The target is a bacterial STAS/SEC14 domain-containing protein.

Its sequence: MSSVKPEFIDHNNKKIFYLNFSNMEKDIIPAFMEEAKQILSSNPPTSVLFLANVNKMSFDKVIVKNFVGFFKFTKTYTKRTAVIGLDTIKKMLYEAVLVLSGRGNENIRVFDGPNAEAKAKDWLTI

The starting nanobody, numbered sequentially along the chain: DVQLQASGGGSVQAGGSLRLSCVASQNIDSFIAMGWYRQVPGSQRERVALINSHSASYAGSVEGRFTISRDNAKNSIYLQMNNLKPEDSAVYYCRAAARISYWGQGTQVTVSS

Structure prediction before any mutation:
């Protein structure tokens, strides 16, 4: 059973920082992000493999702003990021978050389909 | 299944204080956050305070007057409400947020002018 909190998980002898936002109610997202930031503060720059699951999330202007700030914060720590759970509407919001947070797309990939999580984990741990 | 039991409501005069308690049926470290919400009839439930293991946050209307705290050993959170105003009158609900949220039954707070 996966934790509801941000946590490192093992895959192919590497650690993946798993951010499970799936079905998370909008007003809890900032608390989840704050917990994630506290965990990340002890990690070296450019060292973290992120897996973000945004399946069945609801978005509004406030949540988009929260994600922009979060992506800015995590940029320092990121080696690679995989995103799963994006639908068509969320892909438009995702692109806006990338632009506003100043993130390029070189170290971030989106994975779709029934094997998205497995593909994401494998790509993260190359 | 998670159960939350809220208590500590009552009637007080404006300027008074009350302390709300909420006991969870499981270890509160298992939740992303816990908090207090309030609702008057005919309105949407509004956030009053949220707390996790690192920090607390408050609605602007209660900041400086209300303090949320947690006691992991007792699986509880508390809301200390000082300098109460008639506008604080509402049913106060405890919330525990995990993948979904769990809610207590609520406790009535009535502040007389």
């Amino acid at each position: 059973m996966s934790s509801v909190k941000p946590e490192f998980i093992d895959h192919n002898n590497k650690k993946i920082f798993y951010l499970n936002f799936s079905n998370m109610e909008k007003d809890i997202i900032p608390a989840f992000m704050e917990e994630a930031k506290q965990i990340l503060s002890s990690n070296p720059p450019t060292s973290v493999l992120f897996l973000a699951n945004v399946n069945k999330m609801s978005f509004d202007k406030v949540i988009v702003k929260n994600f922009v700030g979060f992506f800015k914060f995590t940029k320092t720590y990121t080696k690679r990021t995989a995103v799963i759970g994006l639908d068509t509407i969320k892909k438009m919001l995702y692109e806006a978050v990338l632009v506003l947070s100043g993130r390029g797309n070189e170290n971030i990939r989106v994975f779709d389909g029934p094997n998205a999580e497995a593909k994401a984990k494998d790509w993260l741990t190359i | 299944d998670v159960q939350l039991q809220a208590s500590g409501g009552g009637s007080v005069q404006a300027g008074g204080s009350l302390r709300l308690s909420c006991v969870a049926s499981q270890n509160i470290d298992s939740f992303i956050a816990m908090g207090w919400y309030r609702q008057v009839p005919g309105s949407q439930r509004e956030r009053v305070a949220l707390i996790n293991s690192h920090s607390a946050s408050y609605a602007g209307s209660v900041e400086g007057r209300f303090t949320i705290s947690r006691d992991n050993a007792k699986n509880s959170i508390y809301l200390q409400m000082n300098n109460l105003k008639p506008e604080d009158s509402a049913v106060y609900y405890c919330r525990a947020a995990a993948r979904i949220s769990y809610w207590g039954q609520g406790t009535q707070v009535t502040v007389s002018s």

All structures and binding effects here are model predictions, and experiments might show something different.

The first trial makes S30→T/A33→M/R95→S, and the variant's predicted grip on the target loosens. It has no reliable placement, so only the old contacts can guide us. S30 and A33 in CDR1 merely graze the target, but R95 in CDR3 forms salt bridges with the target's E25 and D27 and lies against I28. Losing that charge is the likeliest cost, though the changes are not separated.

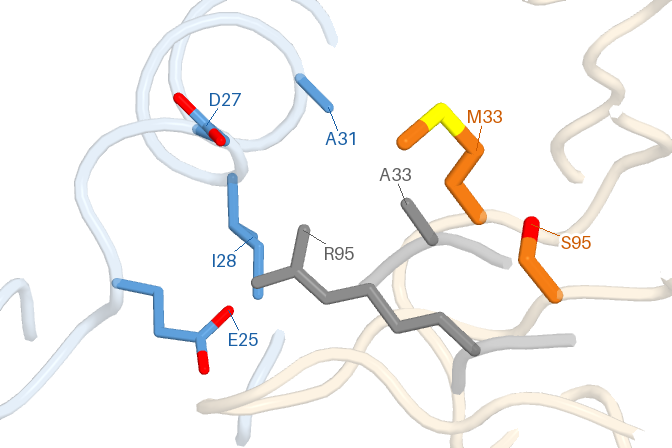
R95→S and A33→M near the target's E25, D27, I28 and A31, with old side chains gray, new ones orange and target residues blue. The close-ups each come from a single predicted structure, whose polar contacts are dashed; the text goes by what most predictions agree on, which may be fewer bonds.

Next comes S55→A/S101→D, with predicted affinity greatly diminished versus the running best and the pose uncertain. S55 in CDR2 only brushes the target's E34, whereas S101 in CDR3 hydrogen-bonds to the target's E25. An aspartate there would put one carboxylate beside another, a plausible source of repulsion.

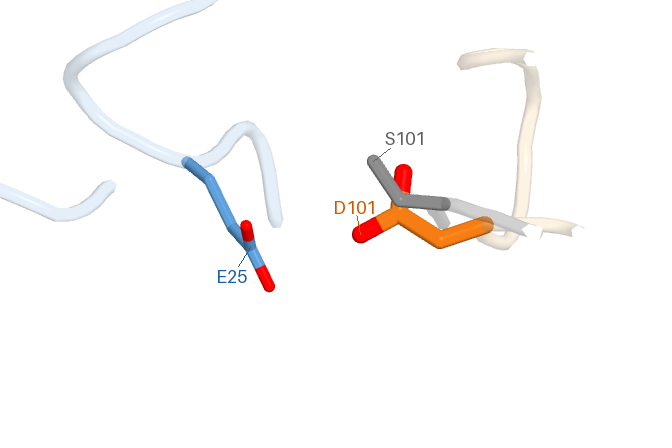
S101→D beside the target's E25.

The binder bearing N52→H/H54→N in CDR2 is predicted to stick about as well as the running best. H52 settles against the target's A31 and E34, while N54 gives up the old histidine's hydrogen bond to the target's E35 and its packing with E35 and Q38. Gain and loss may cancel, and neither change is kept.

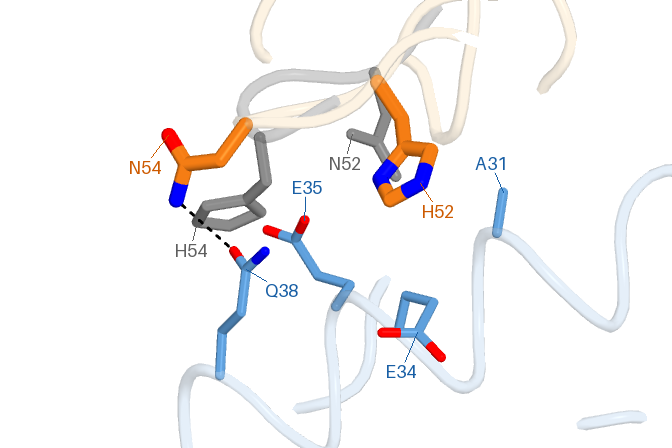
N52→H and H54→N with the target's A31, E34, E35 and Q38.

The modeled complex suggests that S30→R/I32→Y/S101→K greatly loosens binding, and it offers no dependable pose. The binder's I32 in CDR1 normally sits in a nonpolar patch formed by the target's V4, M24, I28, A31 and F32, where tyrosine may be too large. Lysine might seem a good partner for the target's E25, but any benefit is invisible in this combination.

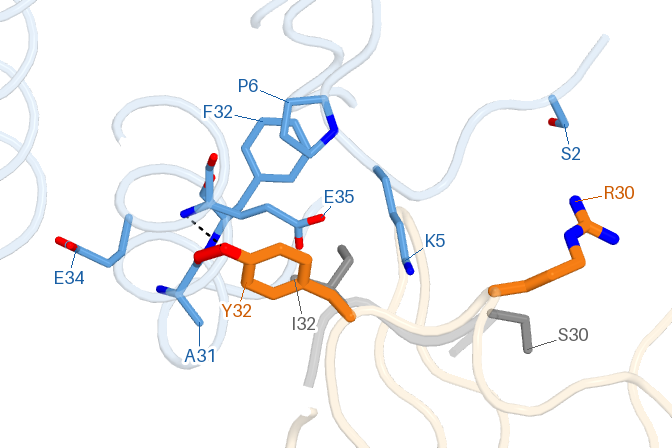
I32→Y and S30→R near the target's K5, A31, F32 and E35.

Once I32→L/A33→I is in the sequence, expected affinity is lower. L32 keeps the target's V4, I28 and F32 and reaches K5, but loses M24 and A31, the latter now touched by the binder's I33. In CDR2, H54 gains a hydrogen bond to the target's Q38 while S53 loses its bond to E35. The patch seems sensitive to shape as well as hydrophobicity.

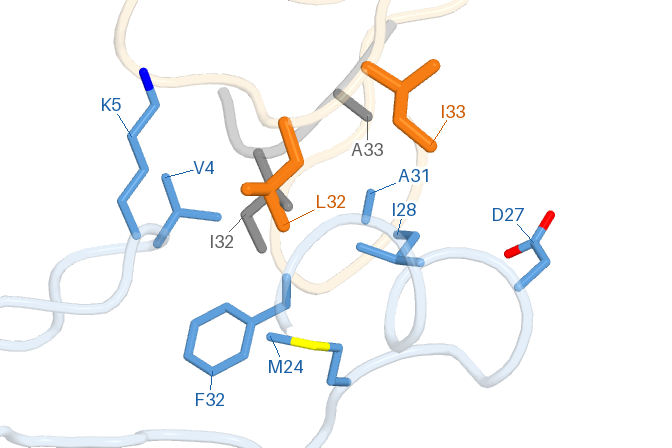
I32→L and A33→I among the target's V4, M24, I28, A31 and F32.

With A97→G/R99→W in CDR3, the binder likely ranks far below the running best, and its position on the target is unresolved. A97 had rested on the target's I28, and R99 on V4. Glycine removes a methyl group and frees the backbone, while tryptophan replaces a flexible cation with a rigid ring system. Either could unsettle the loop.

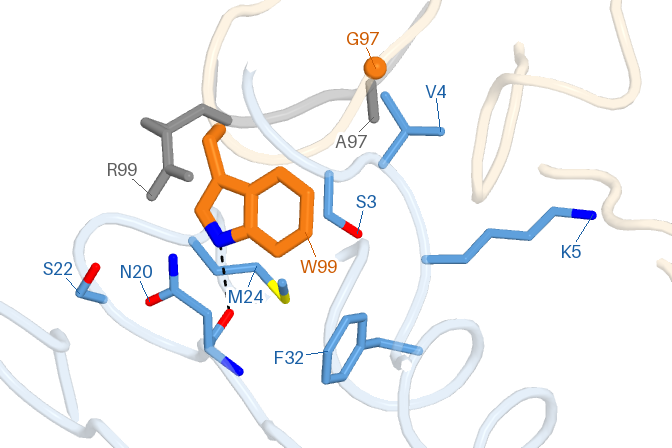
R99→W and A97→G near the target's V4, N20, S22 and M24.

The predicted grip of the S55→H/R95→Y variant loosens, again without a trustworthy pose. S55 contributes little contact, so suspicion falls on position 95. Tyrosine can donate a hydrogen bond, but cannot offset the charges of the target's E25 and D27 as arginine does.

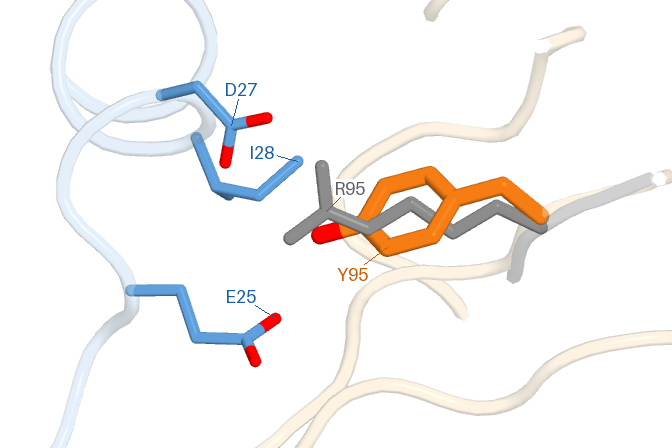
R95→Y laid onto the earlier design's pose, with the target's E25, D27 and I28.

For N52→Q/S53→N/H54→F, predicted affinity improves, and this becomes the running best. The longer Q52 lies against the target's A31 and hydrogen-bonds to its backbone. F54 keeps the packing with the target's E35 and Q38 and extends it to I39, while the backbones of N53 and F54 both bond to E35. The binder's I32 loses touch with the target's A31. CDR2 appears to fit this helix better, though the three changes share the credit.

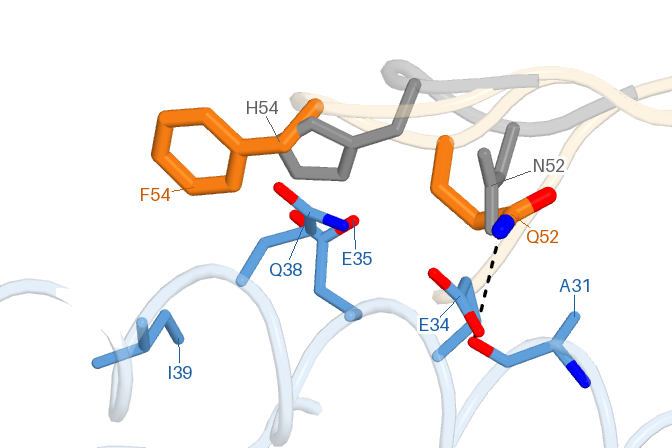
H54→F and N52→Q along the target's A31, E34, E35, Q38 and I39.

The binder bearing F54→L alone is predicted to stick far worse than the running best. Leucine makes no lasting target contact, and the neighboring N53 loses its backbone bond to the target's E35. A new contact between R99 and the target's N23 does not compensate. Hydrophobicity alone seems insufficient, and the broad, flat ring is probably what holds CDR2 against the helix.

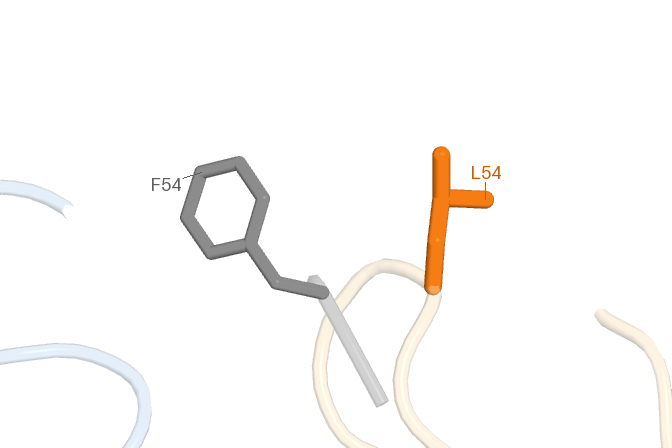
F54→L with the old binder laid onto the new pose, where no target residue is close enough to be drawn.

The modeled complex suggests that F31→L/A97→L tightens binding, and both changes carry forward. The binder's residue 31 only skims the target's K5, before and after. L97 offers the target's I28 a larger nonpolar surface than alanine does, while I32 and R95 lose their contacts with it. I32 regains the target's A31, R99 gains N23 and M24, and N53 loses its backbone bond to E35. Better burial of I28 is an attractive explanation, but F31→L may contribute.

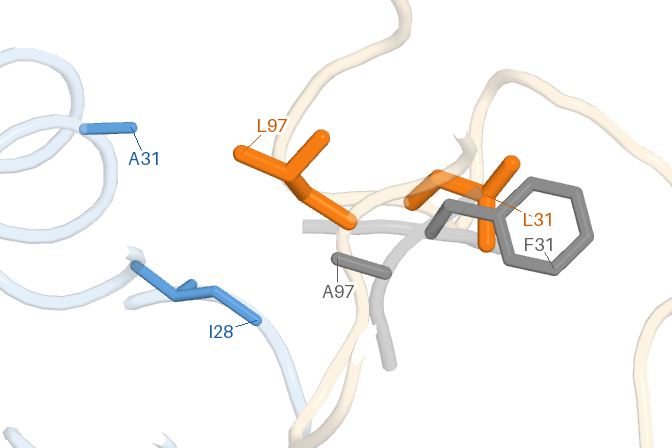
A97→L and F31→L, with the target's I28 and A31.

Once F54→M/R99→P is in the sequence, expected affinity is much lower and the pose is indeterminate. In the running best, R99 hydrogen-bonds to the target's backbone at S3, N20 and S22, and pairs its own backbone with that of E25. Proline has neither a guanidinium group nor a backbone NH. Methionine also removes the ring from the target's E35, Q38 and I39, so two anchors change together.

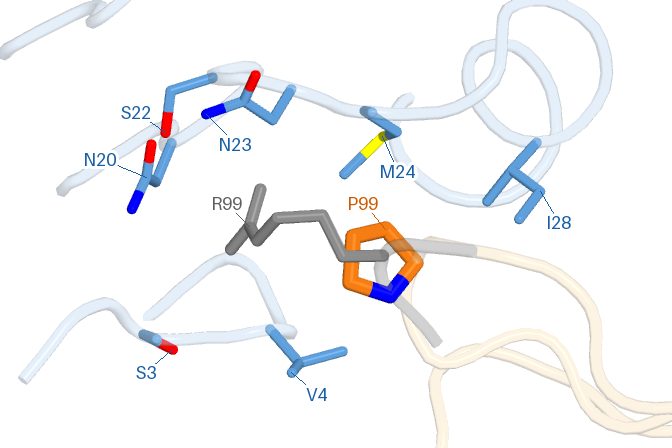
R99→P laid onto the earlier design's pose, near the target's S3, N20, S22, N23 and M24.

With S30→T, the binder likely ranks alongside the running best. Serine only grazes the target's V4 and K5, whereas threonine touches S3 and makes a main-chain hydrogen bond with V4. These contacts bring no clear predicted gain, and serine stays. The tolerance does suggest that S30→T was not the problem in the first trial.

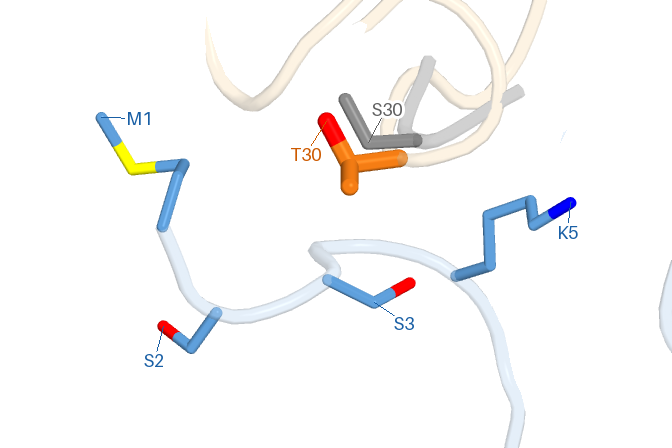
S30→T beside the target's M1, S2, S3 and K5.

The predicted grip of the R95→N/I100→G variant loosens sharply, with no settled placement. Neutral asparagine cannot reproduce R95's salt bridge to the target's D27, and glycine removes the side chain that I100 lays against E25. Both losses fall where CDR3 meets the target's acidic residues.

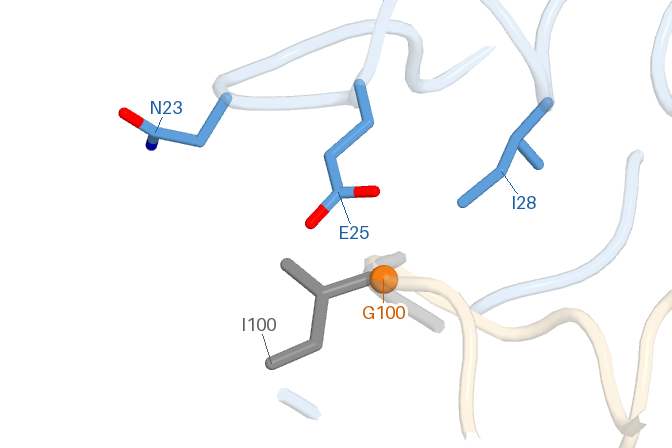
I100→G near the target's N23, E25 and I28.

For N53→A/R95→K/A98→M, predicted affinity is greatly diminished. A53 loses the hydrogen bond to the target's E35, and K95 makes no persistent contact despite its positive charge. M98 does reach the target's V4, while F54 shifts from I39 toward E34. Arginine's reach and forked head may matter for binding the target's D27, although the loss at 53 could also account for the result.

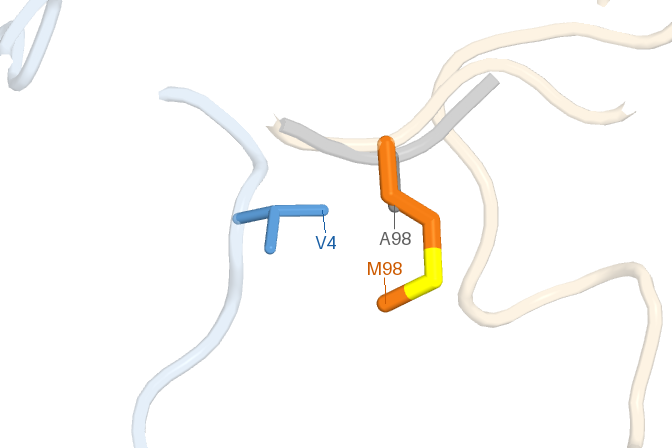
A98→M beside the target's V4.

The binder bearing I32→S/A98→M is predicted to stick far worse than the running best, and cannot be placed with confidence. Serine withdraws a hydrophobic side chain from the target's V4, A31 and F32, probably leaving that patch poorly covered. Methionine may also crowd the space near the target's V4 and I28, but it is never tested alone.

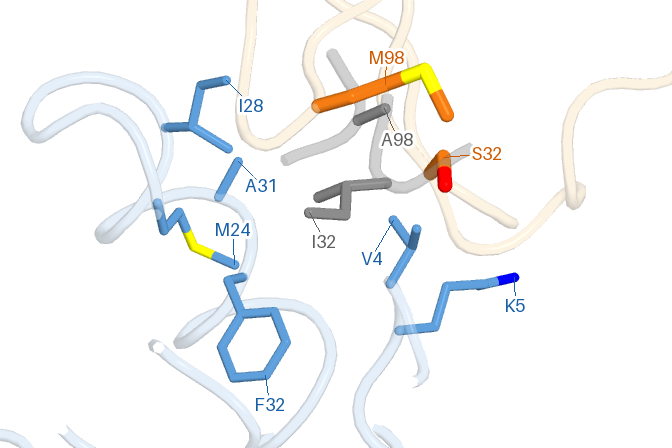
I32→S and A98→M laid onto the earlier design's pose, among the target's V4, M24, I28, A31 and F32.

The modeled complex suggests that N53→S tightens binding, making this the running best. Asparagine hydrogen-bonds to the target's E35, while the restored serine bonds to both K5 and E35 and adds a backbone bond to E35. R99 gives up packing with the target's N23 and M24. A small hydroxyl that can both donate and accept seems well suited to these opposite charges. The earlier CDR2 gain therefore probably came from Q52, F54 or both.

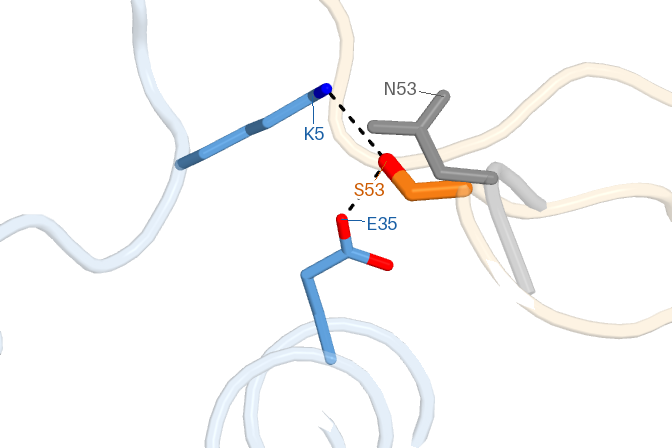
N53→S with the target's K5 and E35.

Once L97→F/A98→S/I100→M is in the sequence, expected affinity is lower. F97 covers the target's I28 and A31, S98 stays peripheral, and M100 has only a glancing contact with E25. Elsewhere, Q52 gains the target's E34, R95 a salt bridge with E25, and R99 a contact with N23. But CDR1 lets go of the target's N-terminus: Q26 loses M1, and S30 loses S3 and the main-chain bond with V4. The larger ring may be shifting the whole binder.

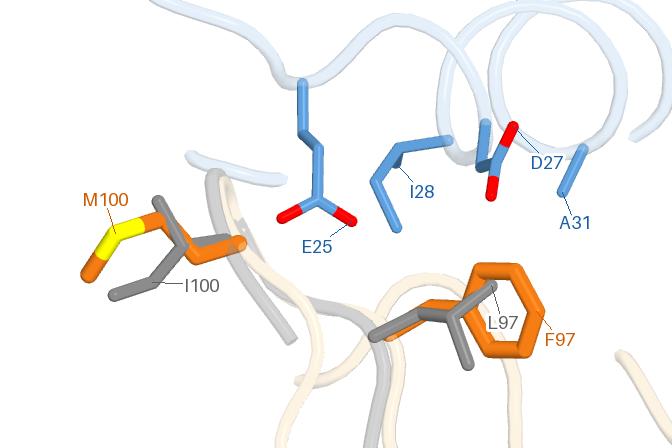
L97→F and I100→M near the target's E25, D27, I28 and A31.

With R99→L/S101→I, the binder likely ranks far below the running best, and no convincing pose emerges. Leucine cannot make R99's side-chain bonds to the target's backbone at N20 and S22, and isoleucine lacks the hydroxyl that S101 offers to E25. This part of the target appears to need hydrogen-bond donors.

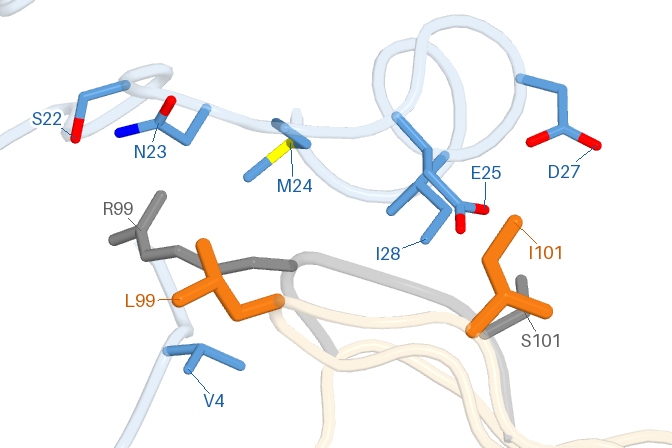
R99→L and S101→I laid onto the earlier design's pose, near the target's V4, S22, M24 and E25.

The predicted grip of the L97→I variant loosens markedly. Isoleucine still touches the target's I28, and S55 gains a hydrogen bond to Q38, but Q26 and S30 again lose their hold on the target's M1, S3 and V4. The local contact does not explain so large a drop. Branching next to the backbone may reshape CDR3 and displace CDR1.

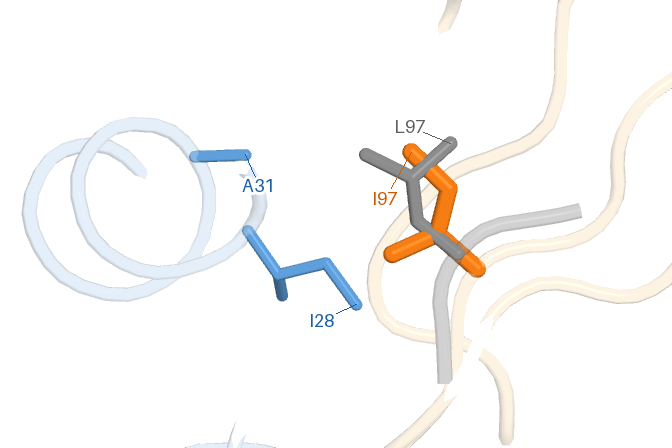
L97→I beside the target's I28 and A31.

The best design overall is the one reached with N53→S. It differs from the start by F31→L/N52→Q/H54→F/A97→L, has a confidently modeled interface, and is predicted to bind far better.

Its sequence: DVQLQASGGGSVQAGGSLRLSCVASQNIDSLIAMGWYRQVPGSQRERVALIQSFSASYAGSVEGRFTISRDNAKNSIYLQMNNLKPEDSAVYYCRALARISYWGQGTQVTVSS

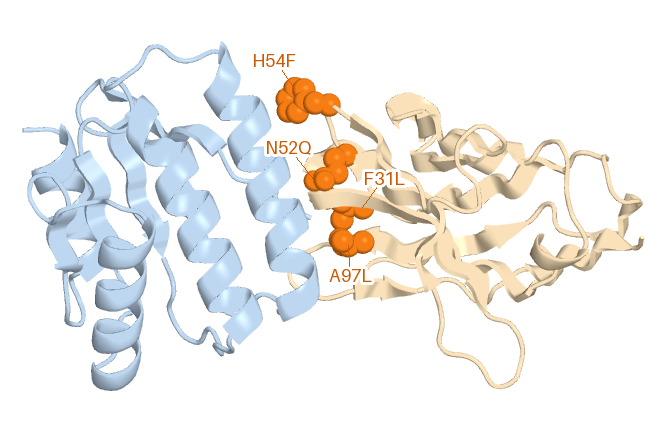
The final complex, with the target pale blue, the binder pale orange and side chains that differ from the start as orange spheres.

For this target, the predictions favor well-fitted hydrophobic side chains surrounded by hydrogen-bond donors. The binder's I32 covers the target's V4, M24, A31 and F32, and L97 covers I28. In CDR2, they favor an aromatic ring at 54 against the target's E35, Q38 and I39, a small hydroxyl at 53 linking K5 and E35, and glutamine at 52 reaching the backbone of A31. In CDR3, they favor arginine at 95 for the target's D27, arginine at 99 for the backbone of N20 and S22, and I100 and S101 against E25, though the evidence for these comes from combined changes. The binder's Q26, D29 and S30 hold the target's N-terminal residues, with threonine tolerated at 30.

The clearest things to avoid are leucine at 54 and isoleucine at 97, each sharply lowering predicted affinity on its own. Variants that replace I32, either arginine or S101, or that enlarge A98, also all fare worse in the predictions, so even conservative changes at those positions deserve caution.